The starting design was a 70-residue helical minibinder, set against strands and loops of a putative copper-dependent oxidase from Shewanella. All structures and binding outcomes were computed predictions, not measurements.

Target: MMLRVVLFLMLFGTWQSMAAEVSPLVNIGSEWRYYDGSKAPNYQWHTVDFDDSNWSVGKAQFGYGEGDEVTETSFGEQATAKPIAQLFRHYFIVDSLPSEPLTLNLLVDDGAIIFINGQEAYRANLPAQYHVSAQATGTFIEHVWLSVPLDARLVKPGKNVIAVAVHQLSATSTDISFDLGLFY

Starting binder: QSRRIRDFLLTFKMQVKRLSPHLSDEERDAILRRIVEEEGMDYEKFMAGEDVTEDEINRIARIYREEVRQ

Predicted starting complex, target first:
């Protein structure tokens, strides 16, 4: 009885223990390639074979307007005519396929669409018919993370890509935010 | 489900380290304990993910962020 209680506490008891037992597929604060330009992006930006070698590189959290960003992204030259979307791509390795749903932990303001290996995995605050110029249909509470399950069949052994578009409510929005963790 | 809370707590703990990079783990722990207990929760259960919701974790995270921003 006492040994079982001690073992149970040892499994759940410390900062160091929990961190060592979980290996995220994508860590929060990871490095991403990103596009914050004013020109319409290549319509295949979210696909596996898209060449993102000329995109900018930085570590999350991304955005502007909050003051807590690690990588401050550009909204162009006019604060009243900001591009509606910013685009992000990240590569990750899967050693063995998970049998349980993945966990997506997401910080985003205002709306987002997420693709894994070119397949839509999640959408929030965007219209049902997606296009890169769409205004977000709502927003989130500032600094609040979301947690959602994703189908494990979205990932494959070896190299995978996750691609995210973050959209604003309008061209006059004052802030945008993005960070992401993916777990199994 | 418990796996989602586990992963959400891991995200929370990584956020805490990033918000306070100059503090030791002991200093972070002391601040978190005070905040969690002031919010009416059991710290040991909170950190173990027992009887805690995503909304409660987010609430503690926002208070921590405000606390260390000063």
């Amino acid at each position: 009885m006492m040994l079982r209680v001690v073992l149970f506490l040892m499994l759940f008891g410390t900062w160091q223990s929990m961190a060592a037992e979980v290996s995220p597929l994508v860590n929060i604060g990871s490095e991403w390639r990103y596009y914050d330009g004013s020109k319409a992006p290549n319509y295949q930006w979210h696909t596996v074979d898209f060449d993102d070698s000329n995109w900018s590189v930085g570590k999350a959290q991304f955005g502007y307007g909050e003051g807590d960003e690690v990588t401050e992204t550009s909204f162009g030259e006019q604060a009243t005519a900001k591009p509606i979307a910013q685009l992000f791509r990240h590569y990750f390795i899967v050693d063995s396929l998970p049998s349980e749903p993945l966990t997506l932990n997401l910080l985003v303001d205002d709306g987002a669409i997420i693709f894994i290996n070119g397949q839509e995995a999640y959408r929030a605050n965007l219209p049902a018919q997606y296009h890169v110029s769409a205004q977000a249909t709502g927003t989130f509470i500032e600094h609040v993370w979301l947690s959602v399950p994703l189908d494990a069949r979205l990932v494959k052994p070896g190299k995978n890509v996750i691609a995210v578009a973050v959209h604003q409510l309008s061209a006059t929005s004052t802030d945008i935010s993005f960070d992401l963790g993916l777990f199994y | 489900q418990s796996r989602r809370i586990r992963d959400f707590l891991l995200t929370f703990k990584m956020q805490v380290k990033r918000l306070s990079p100059h503090l030791s783990d002991e200093e972070r722990d002391a601040i978190l304990r005070r905040i969690v207990e002031e919010e009416g929760m059991d710290y040991e259960k909170f950190m173990a993910g027992e009887d805690v919701t995503e909304d409660e974790i987010n609430r503690i995270a926002r208070i921590y962020r405000e606390e260390v921003r000063q």

The binder's first helix supplied most of the interface. Its Asp7 and Thr11 hydrogen-bonded to target Thr103 and Asn105 respectively, while Phe8, Leu10 and Met14 lay against hydrophobic target residues, including Trp145, Phe183 and Ile28. From the fourth helix, Asn58 bonded to the backbone of target Trp145, and Arg65 paired with target Asp68.

The first mutant put asparagine in place of Thr11, phenylalanine in place of Arg18 and lysine in place of Arg65, and predicted binding suffered badly. No reliable pose emerged. Phenylalanine could not keep Arg18's salt bridge to target Asp179, and asparagine may have fitted poorly between target Ile28 and Trp145, but no cause was isolated.

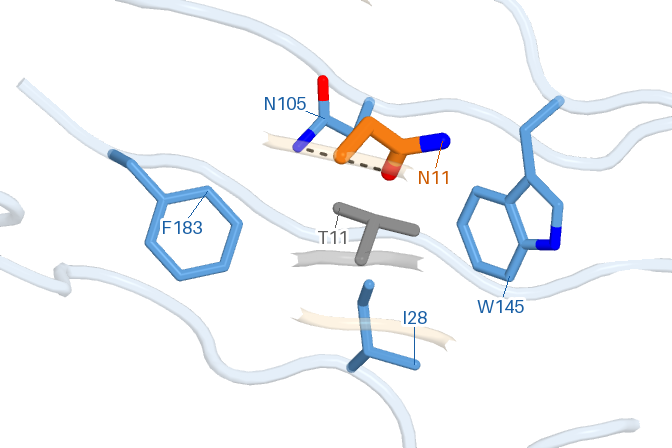
Asparagine (new, orange) in place of Thr11 (old, gray), with target Ile28, Asn105 and Trp145 (blue). The close-ups each come from a single predicted structure, whose polar contacts are dashed; the text counts only contacts that most of the models share.

Once leucine stood in place of Lys13, predicted affinity was lower. Lysine had rested against target Trp15 and Met18. Those nonpolar neighbors might have suited leucine, and the uncertain pose left the loss unexplained.

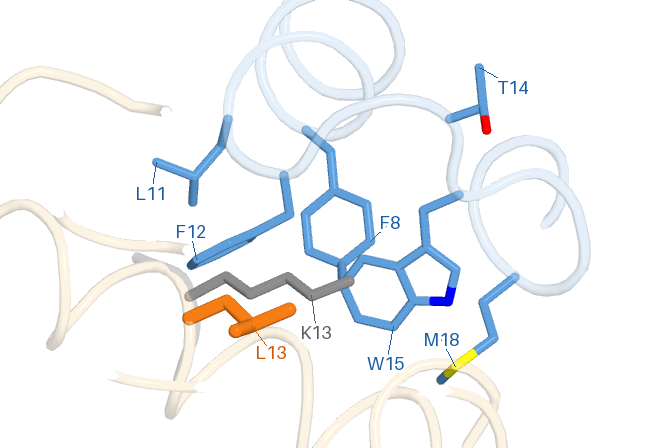
Leucine in place of Lys13, with target Trp15 and Met18.

The mutant with histidine in place of Asp7 looked like a better binder in the model and became the current lead. Histidine kept the hydrogen bonds to target Thr103 and, through its backbone, Asn105, while adding packing against target Val22 and Tyr184. A ring probably suited this partly aromatic patch better than a carboxylate. The binder shifted, giving up contacts with target Trp15.

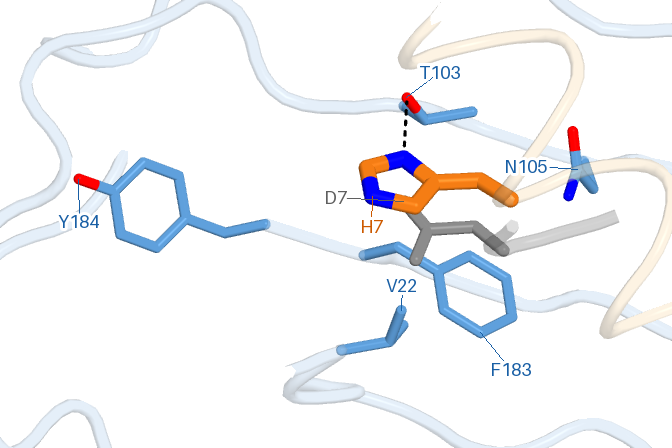
Histidine in place of Asp7, with target Val22, Thr103, Phe183 and Tyr184.

By the model's reckoning, serine in place of Arg3 with methionine in place of Leu10 made a weaker binder than the current lead. Arginine had lain along target Glu100 and bonded to the backbone of Pro101, whereas short serine only grazed Glu100. In the shifted pose, methionine traded target Phe183 for Ala19. Either loss could have mattered.

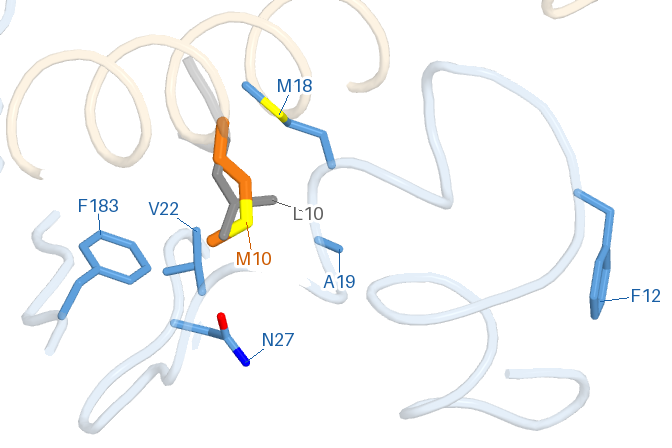
Methionine in place of Leu10, with target Ala19, Val22 and Phe183.

With tyrosine in place of Phe8, glutamine in place of Arg33 and valine in place of Arg69, predicted binding suffered greatly. Neither arginine had touched the target consistently, suggesting that tyrosine's hydroxyl fitted poorly beside target Trp145 and Ser147, though no dependable pose confirmed this.

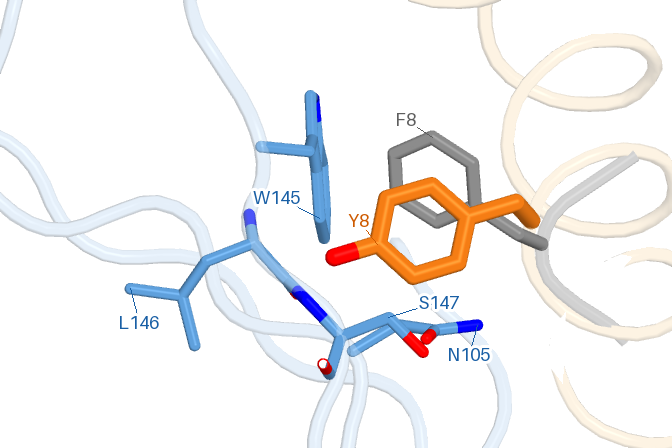
Tyrosine in place of Phe8, overlaid on the earlier pose, with target Trp145 and Ser147.

Once the sequence held glutamate in place of Phe8, arginine in place of Leu10 and glutamine in place of Asp29, computed affinity was far lower. The binder could not be placed reliably. Asp29 had no lasting contact, so the likelier trouble was introducing charges where nonpolar side chains had covered target Trp145, Val22 and Phe183.

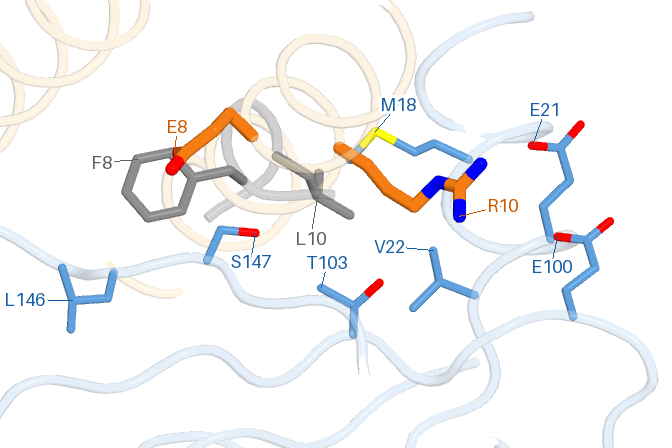
Glutamate in place of Phe8 and arginine in place of Leu10, with target Val22 and Ser147.

The mutant with serine in place of Phe8 looked like a far worse binder in the model. Serine hydrogen-bonded to target Asn105 and Ser147, but its packing against Trp145 was gone and the binder moved. New polar bonds apparently could not repay the loss of the ring.

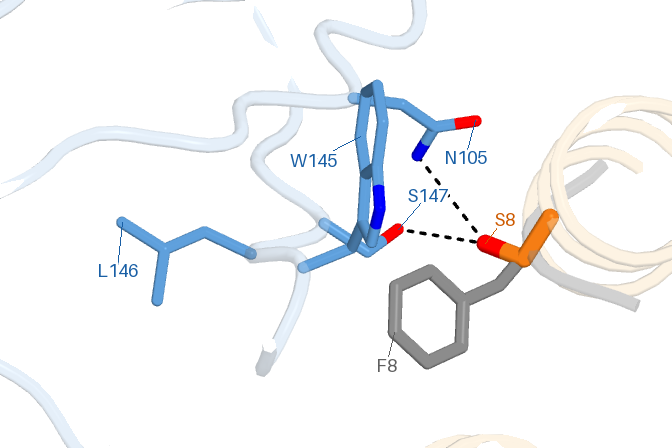
Serine in place of Phe8, with target Asn105, Trp145 and Ser147.

By the model's reckoning, leucine in place of Arg18 with aspartate in place of Glu56 made a stronger binder, and both entered the current lead. Leucine exchanged the salt bridge to target Asp179 for hydrophobic contact with Ile28, and a shift brought binder Val16, Lys17 and Leu32 against target Trp15. Binder position 56 had no steady contact before or after, making leucine the likelier, though unproven, contributor.

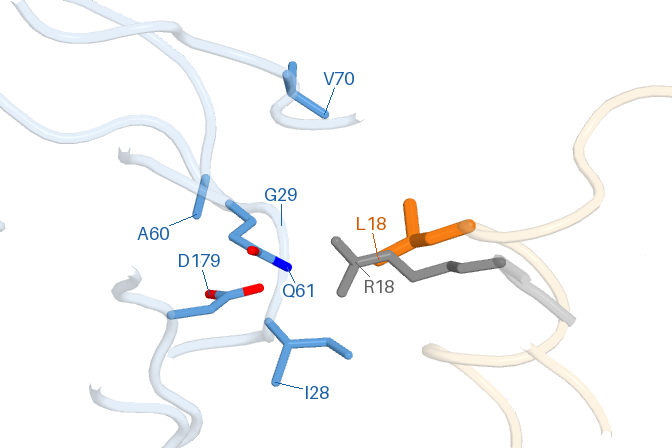
Leucine in place of Arg18, with target Ile28 and Asp179.

With methionine in place of Gln1, phenylalanine in place of Arg3 and glutamate in place of Lys13, predicted binding suffered severely. The pose was unresolved. Gln1 had no regular partner, but phenylalanine could not reproduce arginine's bond to target Pro101, and glutamate may have suited the face of target Trp15 less than lysine did.

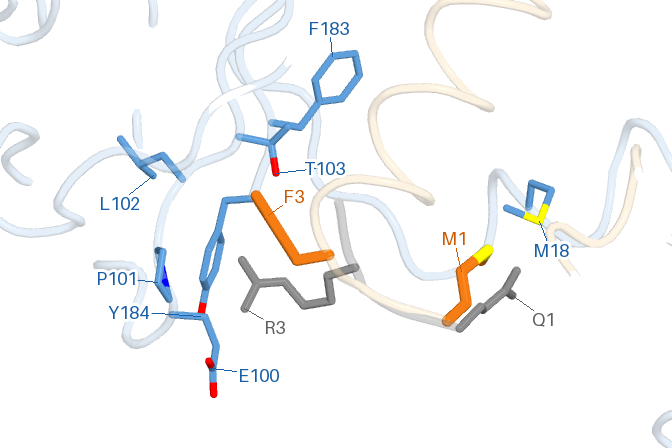
Phenylalanine in place of Arg3 and methionine in place of Gln1, overlaid on the earlier pose, with target Glu100 and Pro101.

Once asparagine stood in place of Arg4, methionine in place of Phe8 and isoleucine in place of Leu10, expected affinity was much lower. Asparagine surrendered arginine's packing along target Thr103, Val148 and Pro149, and methionine lost target Asn105 and Trp145. Isoleucine retained leucine's partners, so the other substitutions seemed more suspect.

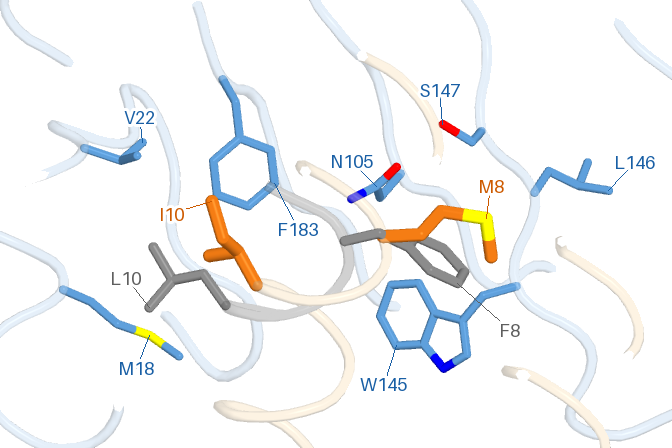
Methionine in place of Phe8 and isoleucine in place of Leu10, with target Val22, Trp145 and Phe183.

Leucine in place of Lys13, retried on the current lead, looked far worse for predicted binding. It kept target Trp15 but lost Met18. Binder Phe8 gained target Leu146 while binder Leu10 left target Phe183, hinting at disturbed packing along the helix.

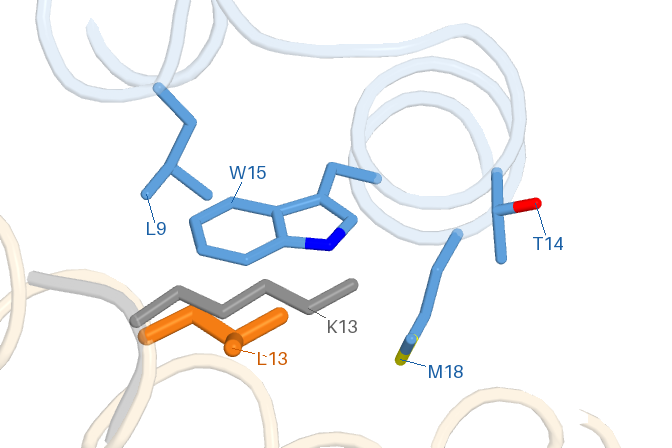
Leucine in place of Lys13, with target Trp15 and Met18.

By the model's reckoning, glutamine in place of Arg3 with glycine in place of Glu54 made a much weaker binder. No trustworthy pose resulted. Glutamine removed a positive charge beside target Glu100, and although Glu54 had only brushed target Ser147, glycine may have loosened the fourth helix.

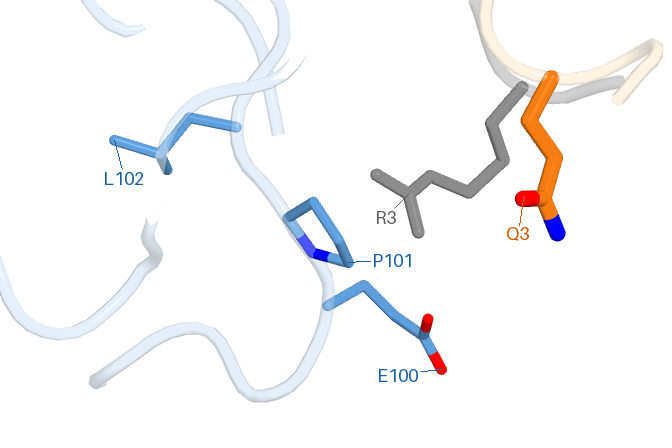
Glutamine in place of Arg3, overlaid on the earlier pose, with target Glu100 and Pro101.

With isoleucine in place of Met14 and aspartate in place of Gln15, modelled binding suffered heavily. Both original residues had touched target Ile28, and glutamine had hydrogen-bonded to target Trp145. The replacements, shorter and less favorable to helices, may have undone this, but their placement was uncertain.

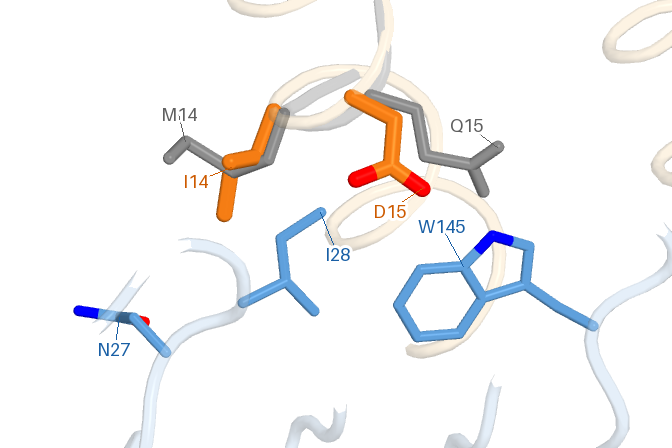
Isoleucine in place of Met14 and aspartate in place of Gln15, overlaid on the earlier pose, with target Ile28 and Trp145.

Once methionine stood in place of both Arg3 and Asn58, predicted affinity was far lower. Methionine's side chain could not replace their hydrogen bonds to the target backbone at Pro101 and Trp145, perhaps explaining why no clear pose formed.

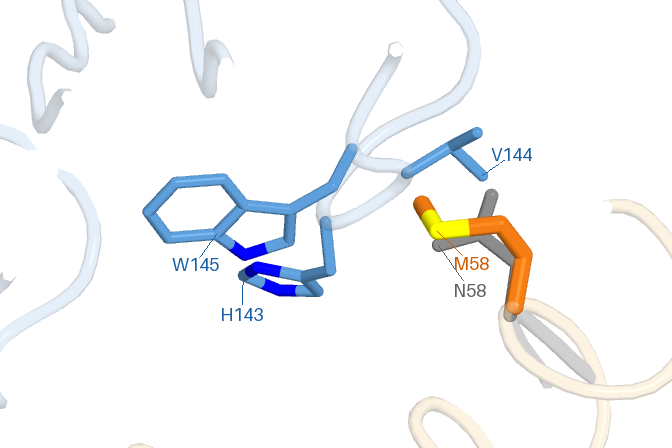
Methionine in place of Asn58, overlaid on the earlier pose, with target Val144 and Trp145.

The mutant with tyrosine in place of Leu9, proline in place of Gln15 and histidine in place of Arg65 looked like a far worse binder in the model. Its pose was doubtful. Leu9 had merely skimmed target Met18, but proline probably distorted the first helix, and histidine was unlikely to preserve the salt bridge to target Asp68.

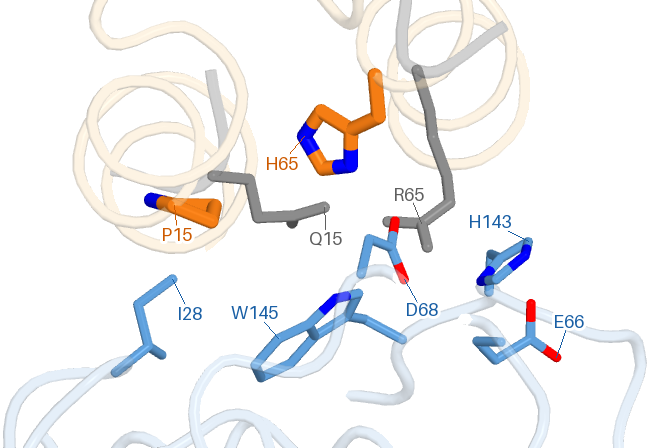
Histidine in place of Arg65 and proline in place of Gln15, overlaid on the earlier pose, with target Asp68, His143 and Trp145.

By the model's reckoning, valine in place of Leu10 made about as good a binder as the current lead, which was retained. The smaller side chain still reached target Val22 and Phe183, which apparently sufficed, although binder Arg4 slipped off target Thr103.

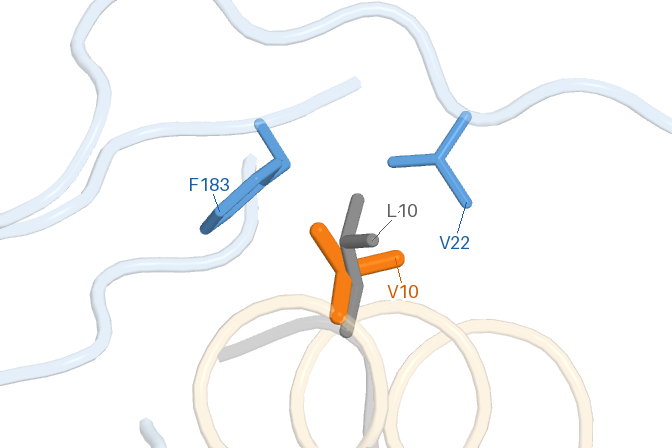
Valine in place of Leu10, with target Val22 and Phe183.

With asparagine in place of His7, predicted binding suffered. Asparagine preserved the hydrogen bonds and added one to the backbone of target Tyr184, yet lost the ring's packing against target Val22 and Tyr184. As with aspartate, polar bonds alone seemed insufficient to match histidine.

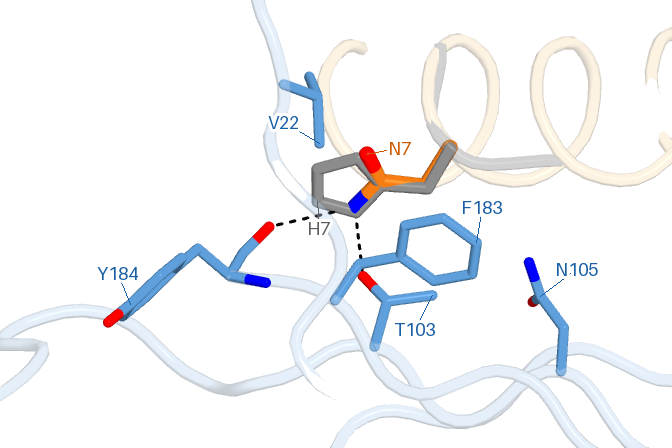
Asparagine in place of His7, with target Val22, Thr103 and Tyr184.

Once the sequence held glutamate in place of Gln15, valine in place of Glu54 and leucine in place of Ala61, predicted affinity was higher, and all three were kept. The contacts explained this poorly. Glutamate stayed against target Trp145 but lost the hydrogen bond and sat near the like charge of target Asp179. Valine and leucine touched Trp145 only lightly, perhaps adding some nonpolar cover.

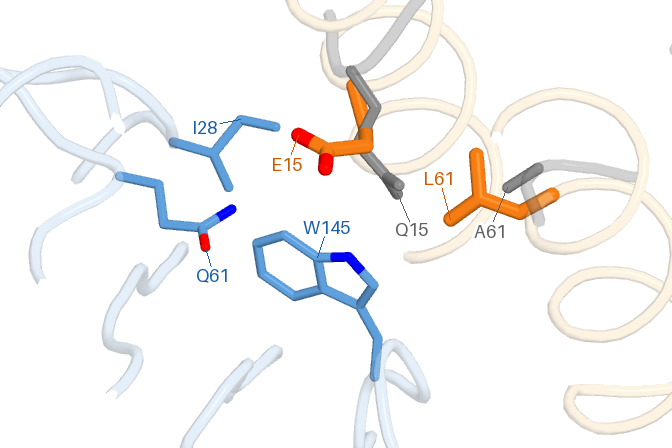
Glutamate in place of Gln15 and leucine in place of Ala61, with target Ile28 and Trp145.

That mutant was the best overall, with a confidently modelled interface and far better predicted binding than the start. It carried the new residues His7, Glu15, Leu18, Val54, Asp56 and Leu61.

Final binder: QSRRIRHFLLTFKMEVKLLSPHLSDEERDAILRRIVEEEGMDYEKFMAGEDVTVDDINRILRIYREEVRQ

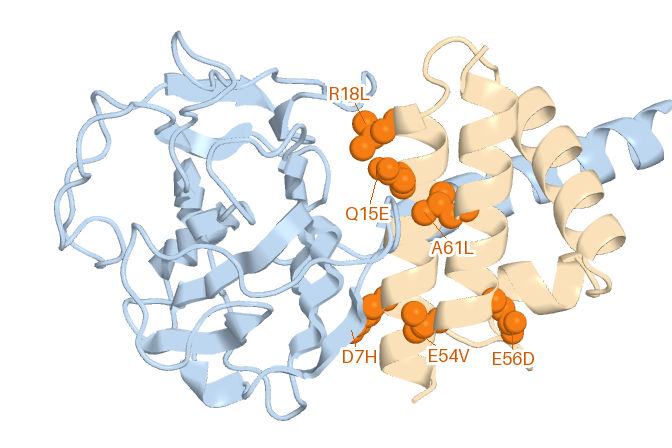
The final complex, target pale blue and binder pale orange, with substituted side chains as orange spheres.

The predictions favored a first helix combining close packing with hydrogen bonds: histidine at binder position 7 against target Thr103, Phe183 and Tyr184, phenylalanine at 8 against target Trp145, and leucine or valine at 10 against target Val22 and Phe183. Lysine beat leucine at 13, though it was not among the final contacts. Binder Thr11, Met14 and Leu18 covered target Ile28, Arg3, Arg4 and Asn58 held the target backbone, and Arg65 paired with target Asp68, but these positions were varied only in combinations. The predictions disfavored trading the rings at 7 and 8 for small polar side chains and, less certainly, putting charges at 8 and 10, removing the backbone-binding groups, or placing proline or glycine in the contacting helices.